# Reading the interface of a minibinder for a DUF2262 protein

The target is a DUF2262 domain-containing protein from Burkholderiales.

Target sequence: MDHPVLGRLEPDPQISGELAGSVTLNGATIELRIEPGEDTLEATLASASHAVTSLADLDARCRALAAAEFLGSYNSDWRFGARDQADGTTETFEKPLLDAAGFAAALQPVALDVRGARSLGLSYGDGDMFWGHWVRVGSFDGPGFEDTHVSLEG

Starting binder: MIYELDKLMWQDKVKTEEEVDKYFEEYKEYVKVLDKYEEKEGEEEYLVYALEDNGKYYIFSLSLNPKPIHGNYMSLTSVRR

Here is the predicted structure of the unmutated complex.
């Protein structure tokens, strides 16, 4: 289907009931995923349109929330690691300390998901801060993010 | 402590309930398991742990599907309320 704000939306070939598209965030193309769930498609698309209209502000807020939750554990623990070398030895490494702005800037937006009229989230590649996890900042009460869930997915 | 524990489980490539339970038992002085239950969301089935660590609350979930739909076996979510 073609939507005046959301653009081209197609049924997902792998996930039943999900529509897939793309949107632009600060010059980059990210995935858009839409699932009505128990709400009408119309209500779900209206929610997605509002999110997309203010996507840059939503992104900035989500990055700040992720930094508030994860920066401490990155600096104290996850930035340290080890890797195997081609000669069979193991070398330890230490990634740079980050401040909140540096942490937020390292996140790489991947997808916006919208579920029904009230659930949405932004998913990010972790910039290798958590060794290839995804970071998701989600809300169950719309774009106000008063009921915020911040996830580390591996 | 919960994020350090998550790192350890991820490094050990933990994928089963038995492995997760072993880690939470070993670290029970630091991370408290408040509840444990199964939940289904669409075609995905999860084992869910409600957790408390130093006065903060978390949800840890483990996919029970042999091949998780999203490719992820574990998720750790901070509950901000």

Every structure here is modeled, and every binding outcome is a prediction drawn from those models, not a measurement.

## The binder's first helix

How does Y3V, in the binder's first helix, compare with the starting design?

Result: The variant is predicted to bind worse. Binder Y3 hydrogen-bonds to target E69 and rests against E69, F70 and S73. Valine is shorter and has no hydroxyl, so it probably cannot do either job as well, though the variant's placement is too uncertain to tell.

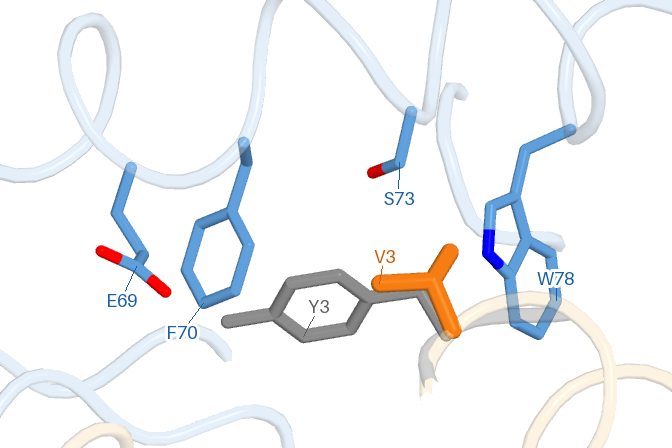
Y3V is overlaid on the earlier design's pose near target E69, F70, S73 and W78, with the old side chain gray, the new one orange and target residues blue. These views use one predicted model apiece and draw its polar contacts as dashes; the text goes by what most predictions agree on, which may be fewer bonds.

What about Y3F/N72R/S75R, which also alters a loop and the fourth strand?

Result: Predicted binding is weaker, with no reliable docking. Phenylalanine keeps the ring but lacks the hydroxyl for target E69. The arginines replace binder N72, which lies against target E153 and G154, and S75, which only grazes the target. Any of these mutations could be responsible, and the starting design remains the current lead.

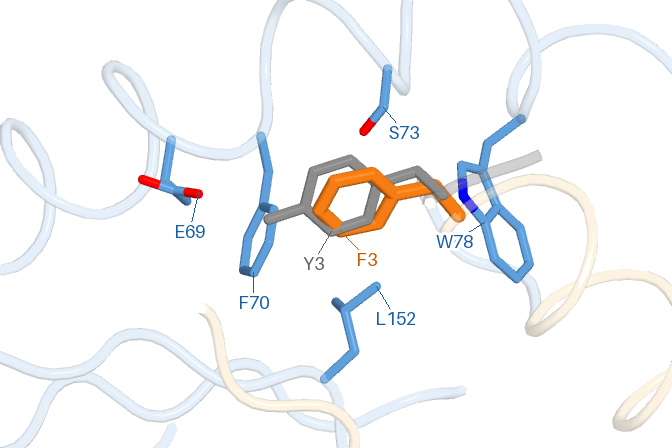
Y3F is shown with target E69, F70, S73, W78 and L152.

## The fourth strand

What happens with S78A, in the binder's fourth strand?

Result: This variant is predicted to bind better and becomes the current lead. Alanine gives up serine's hydrogen bond to target E69, but still nestles against that residue and keeps the backbone bond to target V150. Binder R80 gains a backbone hydrogen bond to target T148. A small nonpolar side chain may let the strand settle more fully along the target's strand.

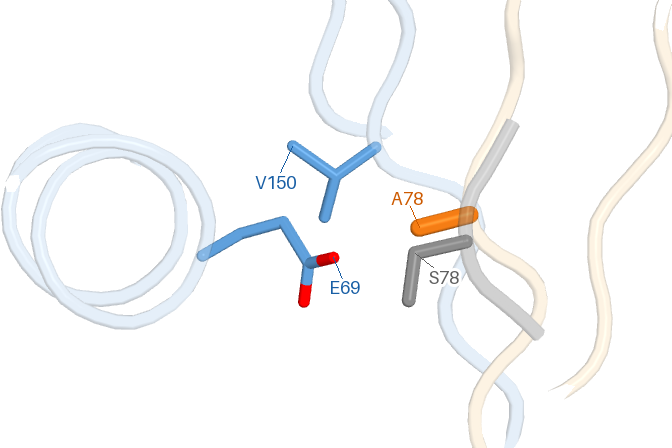
S78A is shown with target E69 and V150.

How does S75E fare on this background?

Result: It is predicted to be damaging. Serine only brushes target L152 and E153, whereas glutamate presses against S151 and E153, bringing negative charges together. Binder N72 also loses its packing with target G154. Repulsion probably outweighs the added contact.

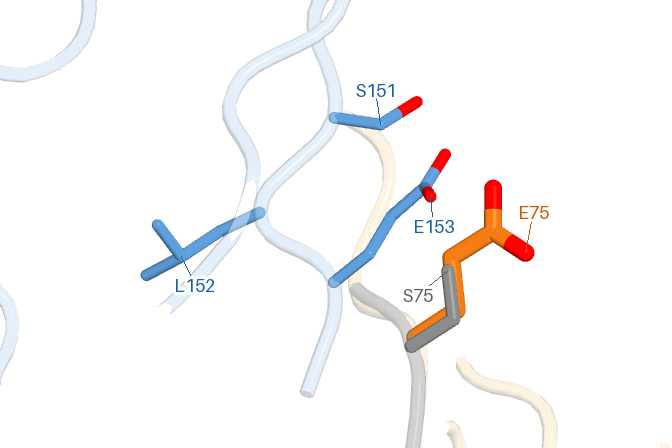
S75E is shown with target S151, L152 and E153.

What does A78E do to the current lead?

Result: Predicted binding is far weaker. Binder A78 sits against target E69, so glutamate would put a longer, negative side chain next to an acid. Crowding and repulsion are plausible causes, but the model cannot place this variant with confidence.

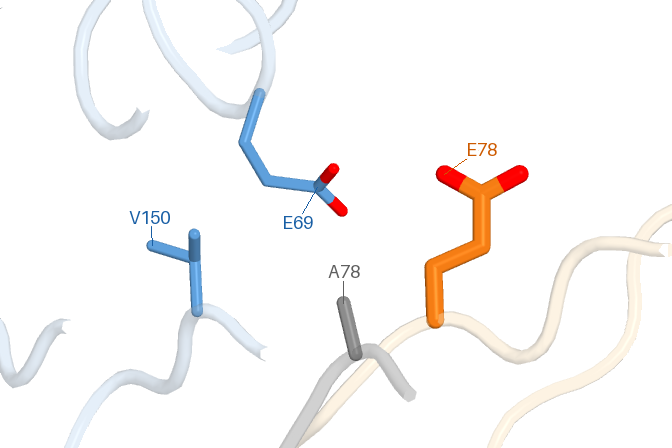
A78E is shown with target E69 and V150.

## The helix face and its neighbors

How does the helix mutation Y3N fare?

Result: The variant is predicted to bind much worse, and no dependable arrangement emerges. In the current lead, binder Y3 touches target L152 as well as E69, F70 and S73. Asparagine can form hydrogen bonds, but likely lacks the reach and broad surface to span this patch.

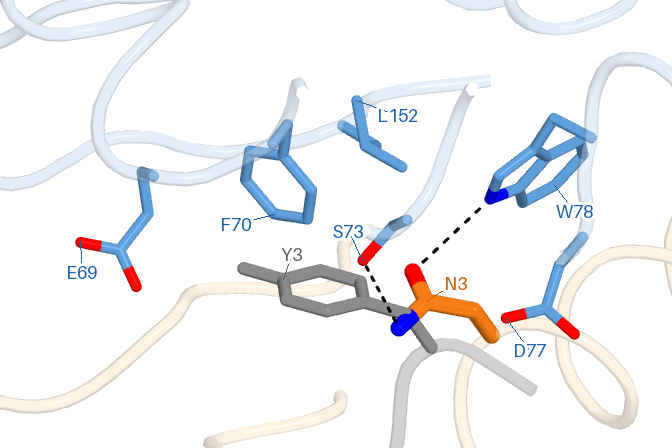
Y3N is shown with target E69, F70, S73, D77, W78 and L152.

What follows from D6Y/Y73E/S75G, spread across helix and strand?

Result: The combination is predicted to be strongly advantageous and becomes the current lead. Binder D6 hardly reaches target W78, H133 and L152, while tyrosine lies against them all and hydrogen-bonds to H133. Binder E73 keeps the backbone bond that Y73 makes to target G154, and G75, like serine, only skims the target.

An aromatic ring filling a partly hydrophobic gap is an appealing explanation, but none of these mutations is tested alone, so the gain belongs to the set.

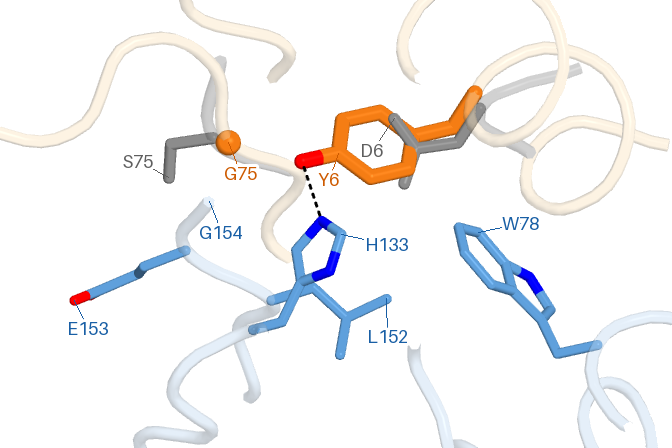
D6Y and S75G are shown with target W78, H133, L152, E153 and G154.

What is the effect of K7N, next along the helix?

Result: It is predicted to be tolerated, with little change, and the current lead keeps K7. Lysine forms a salt bridge with target D77, hydrogen-bonds to the backbone of D77 and F80, and lies along W78 and W131. Asparagine retains only a hydrogen bond to D77 and contact with W78, while binder Y3 loses touch with target L152. The contacts do not explain why these losses cost so little.

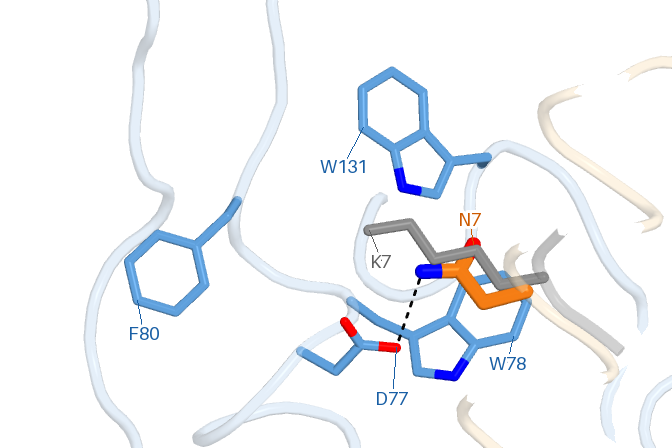
K7N is shown with target D77, W78, F80 and W131.

How does Y3M/W10S/R81Y compare with the current lead?

Result: Predicted binding weakens sharply. Methionine at binder position 3 touches target F70, S73 and W78 but loses E69 and L152. Serine at 10 still hydrogen-bonds to target H133, without tryptophan's packing against W131 and H133. Tyrosine at 81 makes no lasting contact, whereas arginine forms a salt bridge with target D147.

Binder Y6 also trades its hydrogen bond to target H133 for one to the L152 backbone, and binder E73 loses its bond to target G154. With such widespread changes, no single mutation can be blamed.

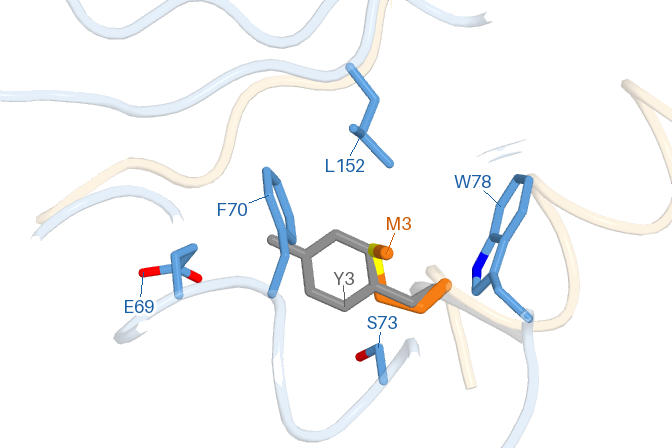
Y3M is shown with target E69, F70, S73, W78 and L152.

And what of Y6F/Q11K/A78G?

Result: This variant is predicted to bind far worse, and its position on the target is unresolved. Phenylalanine lacks the hydroxyl that binder Y6 offers target H133. Lysine adds a charge where binder Q11 meets target W131. Glycine removes the methyl group resting against target E69 and may loosen the strand. Their separate effects are unknown.

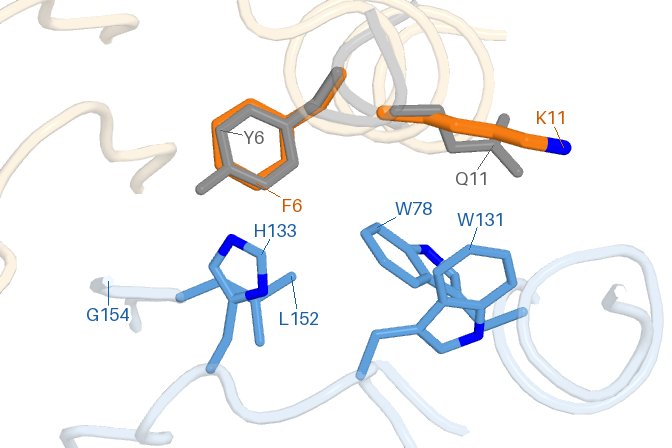
Y6F and Q11K are shown with target W78, W131, H133, L152 and G154.

## The strand's C-terminal end

What happens when R80E reverses a charge on the binder's strand?

Result: The mutation is predicted to be severely damaging. Binder R80 forms a salt bridge with target E69 and a backbone bond with T148; glutamate keeps only a faint contact with T148. Binder V79 also loses target H149, and binder R81 loses its salt bridge to target D147. An acid near E69 probably pushes this whole segment out of place.

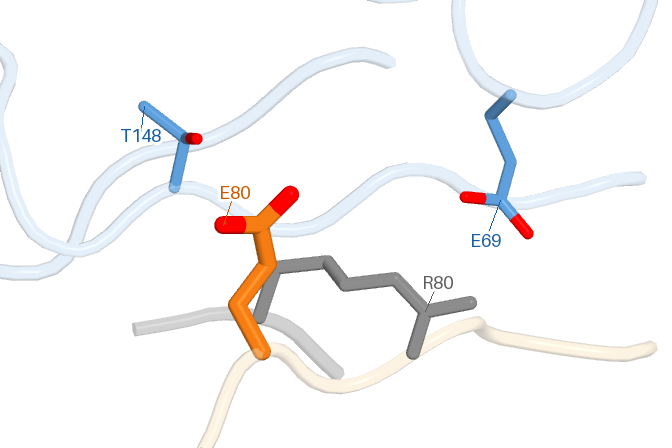
R80E is shown with target E69 and T148.

How does Y6F/A78Q/R80A fare?

Result: Predicted binding is much weaker, with no trustworthy model of the complex. On the binder, position 6 loses its hydroxyl for target H133, position 78 grows bulkier beside target E69, and position 80 loses the charge that pairs with E69. Each could contribute.

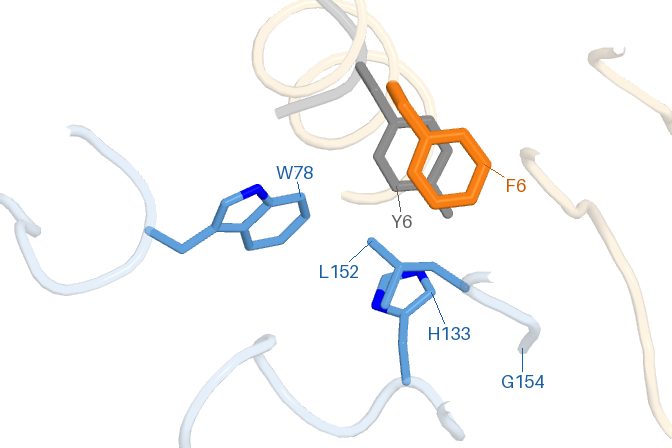
Y6F is shown with target W78, H133, L152 and G154.

What does V79S do in the same strand?

Result: It is predicted to bind far worse. Binder V79 leans against target H149, while serine loses that contact and merely grazes T148. Valine's branched, nonpolar side chain favors strand structure, so it may both cover the histidine and hold the backbone in shape.

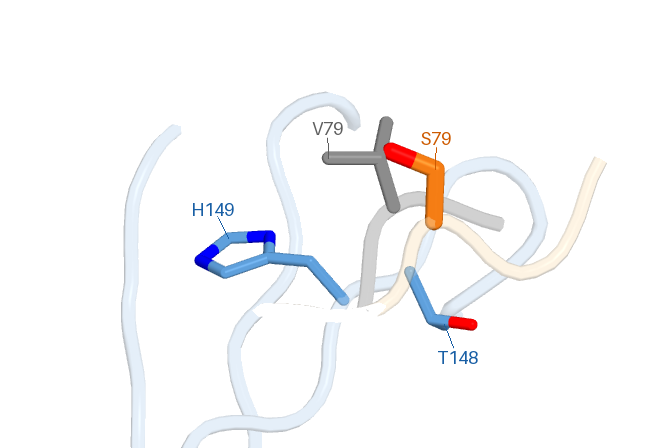
V79S is shown with target T148 and H149.

## Across helix and strand

What is the effect of the helix mutation Q11L?

Result: Predicted binding is essentially unchanged, and the current lead keeps Q11. Glutamine touches target W131, whereas leucine has no persistent contact with the target. This suggests that the glutamine contact contributes little.

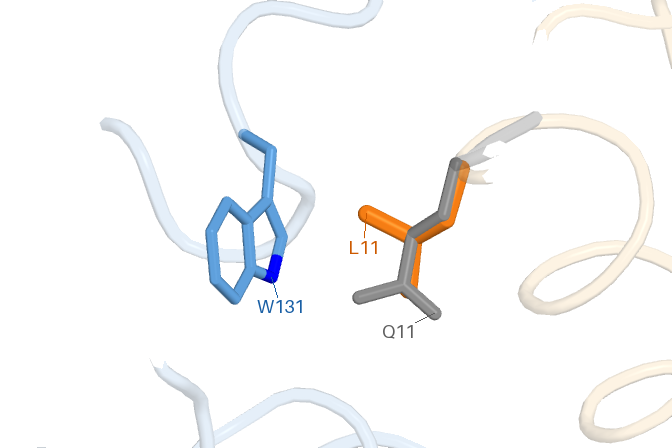
Q11L is shown with target W131.

How does Y3R compare with the current lead?

Result: The variant is predicted to bind much worse. Arginine replaces tyrosine's hydrogen bond to target E69 with a salt bridge and still touches F70 and S73, but loses L152. Binder R80 loses its own salt bridge to E69, and binder E4 and V79 lose contact with target D77 and H149, respectively. The new arginine may compete with R80 while filling the ring's space poorly.

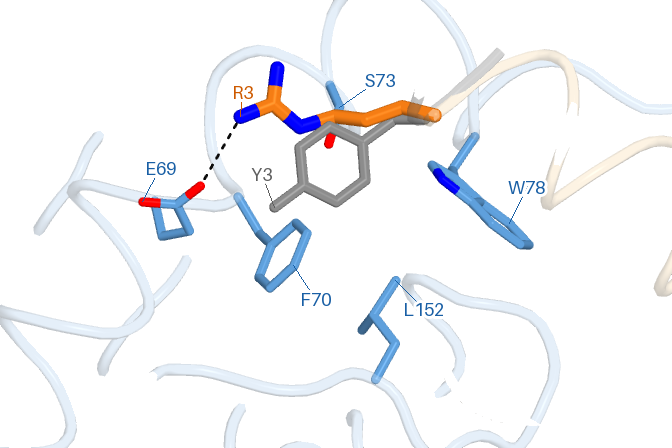
Y3R is shown with target E69, F70, S73, W78 and L152.

What happens with K7V/T77L/A78Y?

Result: The set is predicted to be highly damaging, and its docking is uncertain. Valine cannot make binder K7's salt bridge to target D77. Leucine lacks the hydroxyl through which binder T77 bonds to target S151, and tyrosine at 78 may crowd target E69. These possible causes cannot be separated.

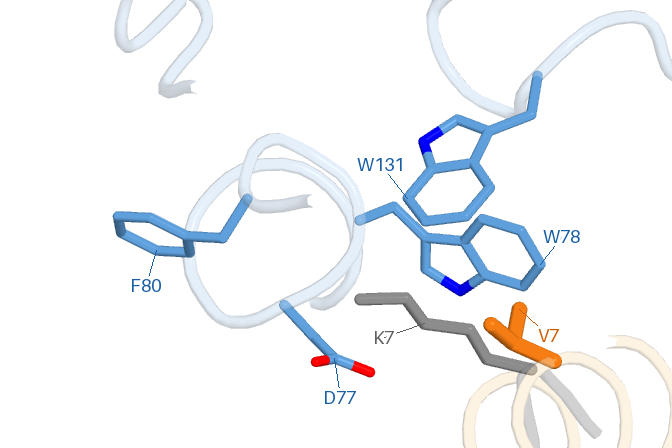
K7V is overlaid on the earlier design's pose near target D77, W78, F80 and W131.

## The whole interface

The best design carries D6Y/Y73E/S75G/S78A. It is predicted to bind far better than the start, with a confidently modeled interface.

Final binder: MIYELYKLMWQDKVKTEEEVDKYFEEYKEYVKVLDKYEEKEGEEEYLVYALEDNGKYYIFSLSLNPKPIHGNEMGLTAVRR

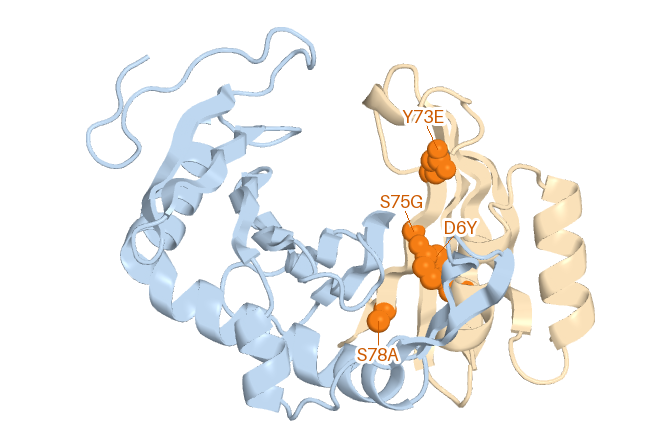
The final complex shows the target in pale blue, the binder in pale orange and side chains that differ from the start as orange spheres.

The predictions favor a binder that pairs a strand with the target's backbone from T148 to G154 and lays aromatic helix residues alongside. At binder position 3 they favor tyrosine, whose ring covers target F70, S73 and L152 while its hydroxyl reaches E69. Binder Y6, against target W78, H133 and L152, and W10, against W131 and H133, extend that surface, although neither is tested alone. Binder positions 7 and 11 are more forgiving, accepting asparagine and leucine, respectively.

Along the binder's strand, the models favor small, nonpolar alanine at 78, valine at 79 against target H149, and positively charged arginine at 80 for target E69. Binder T77 and R81 add polar links to target S151 and D147, though their individual worth is untested.

The predictions argue against replacing binder Y3, even with a residue that gains a salt bridge, and against shrinking V79 to serine. They also disfavor glutamate at binder positions 75, 78 and 80, where it would face the target's own acids, E153 and E69.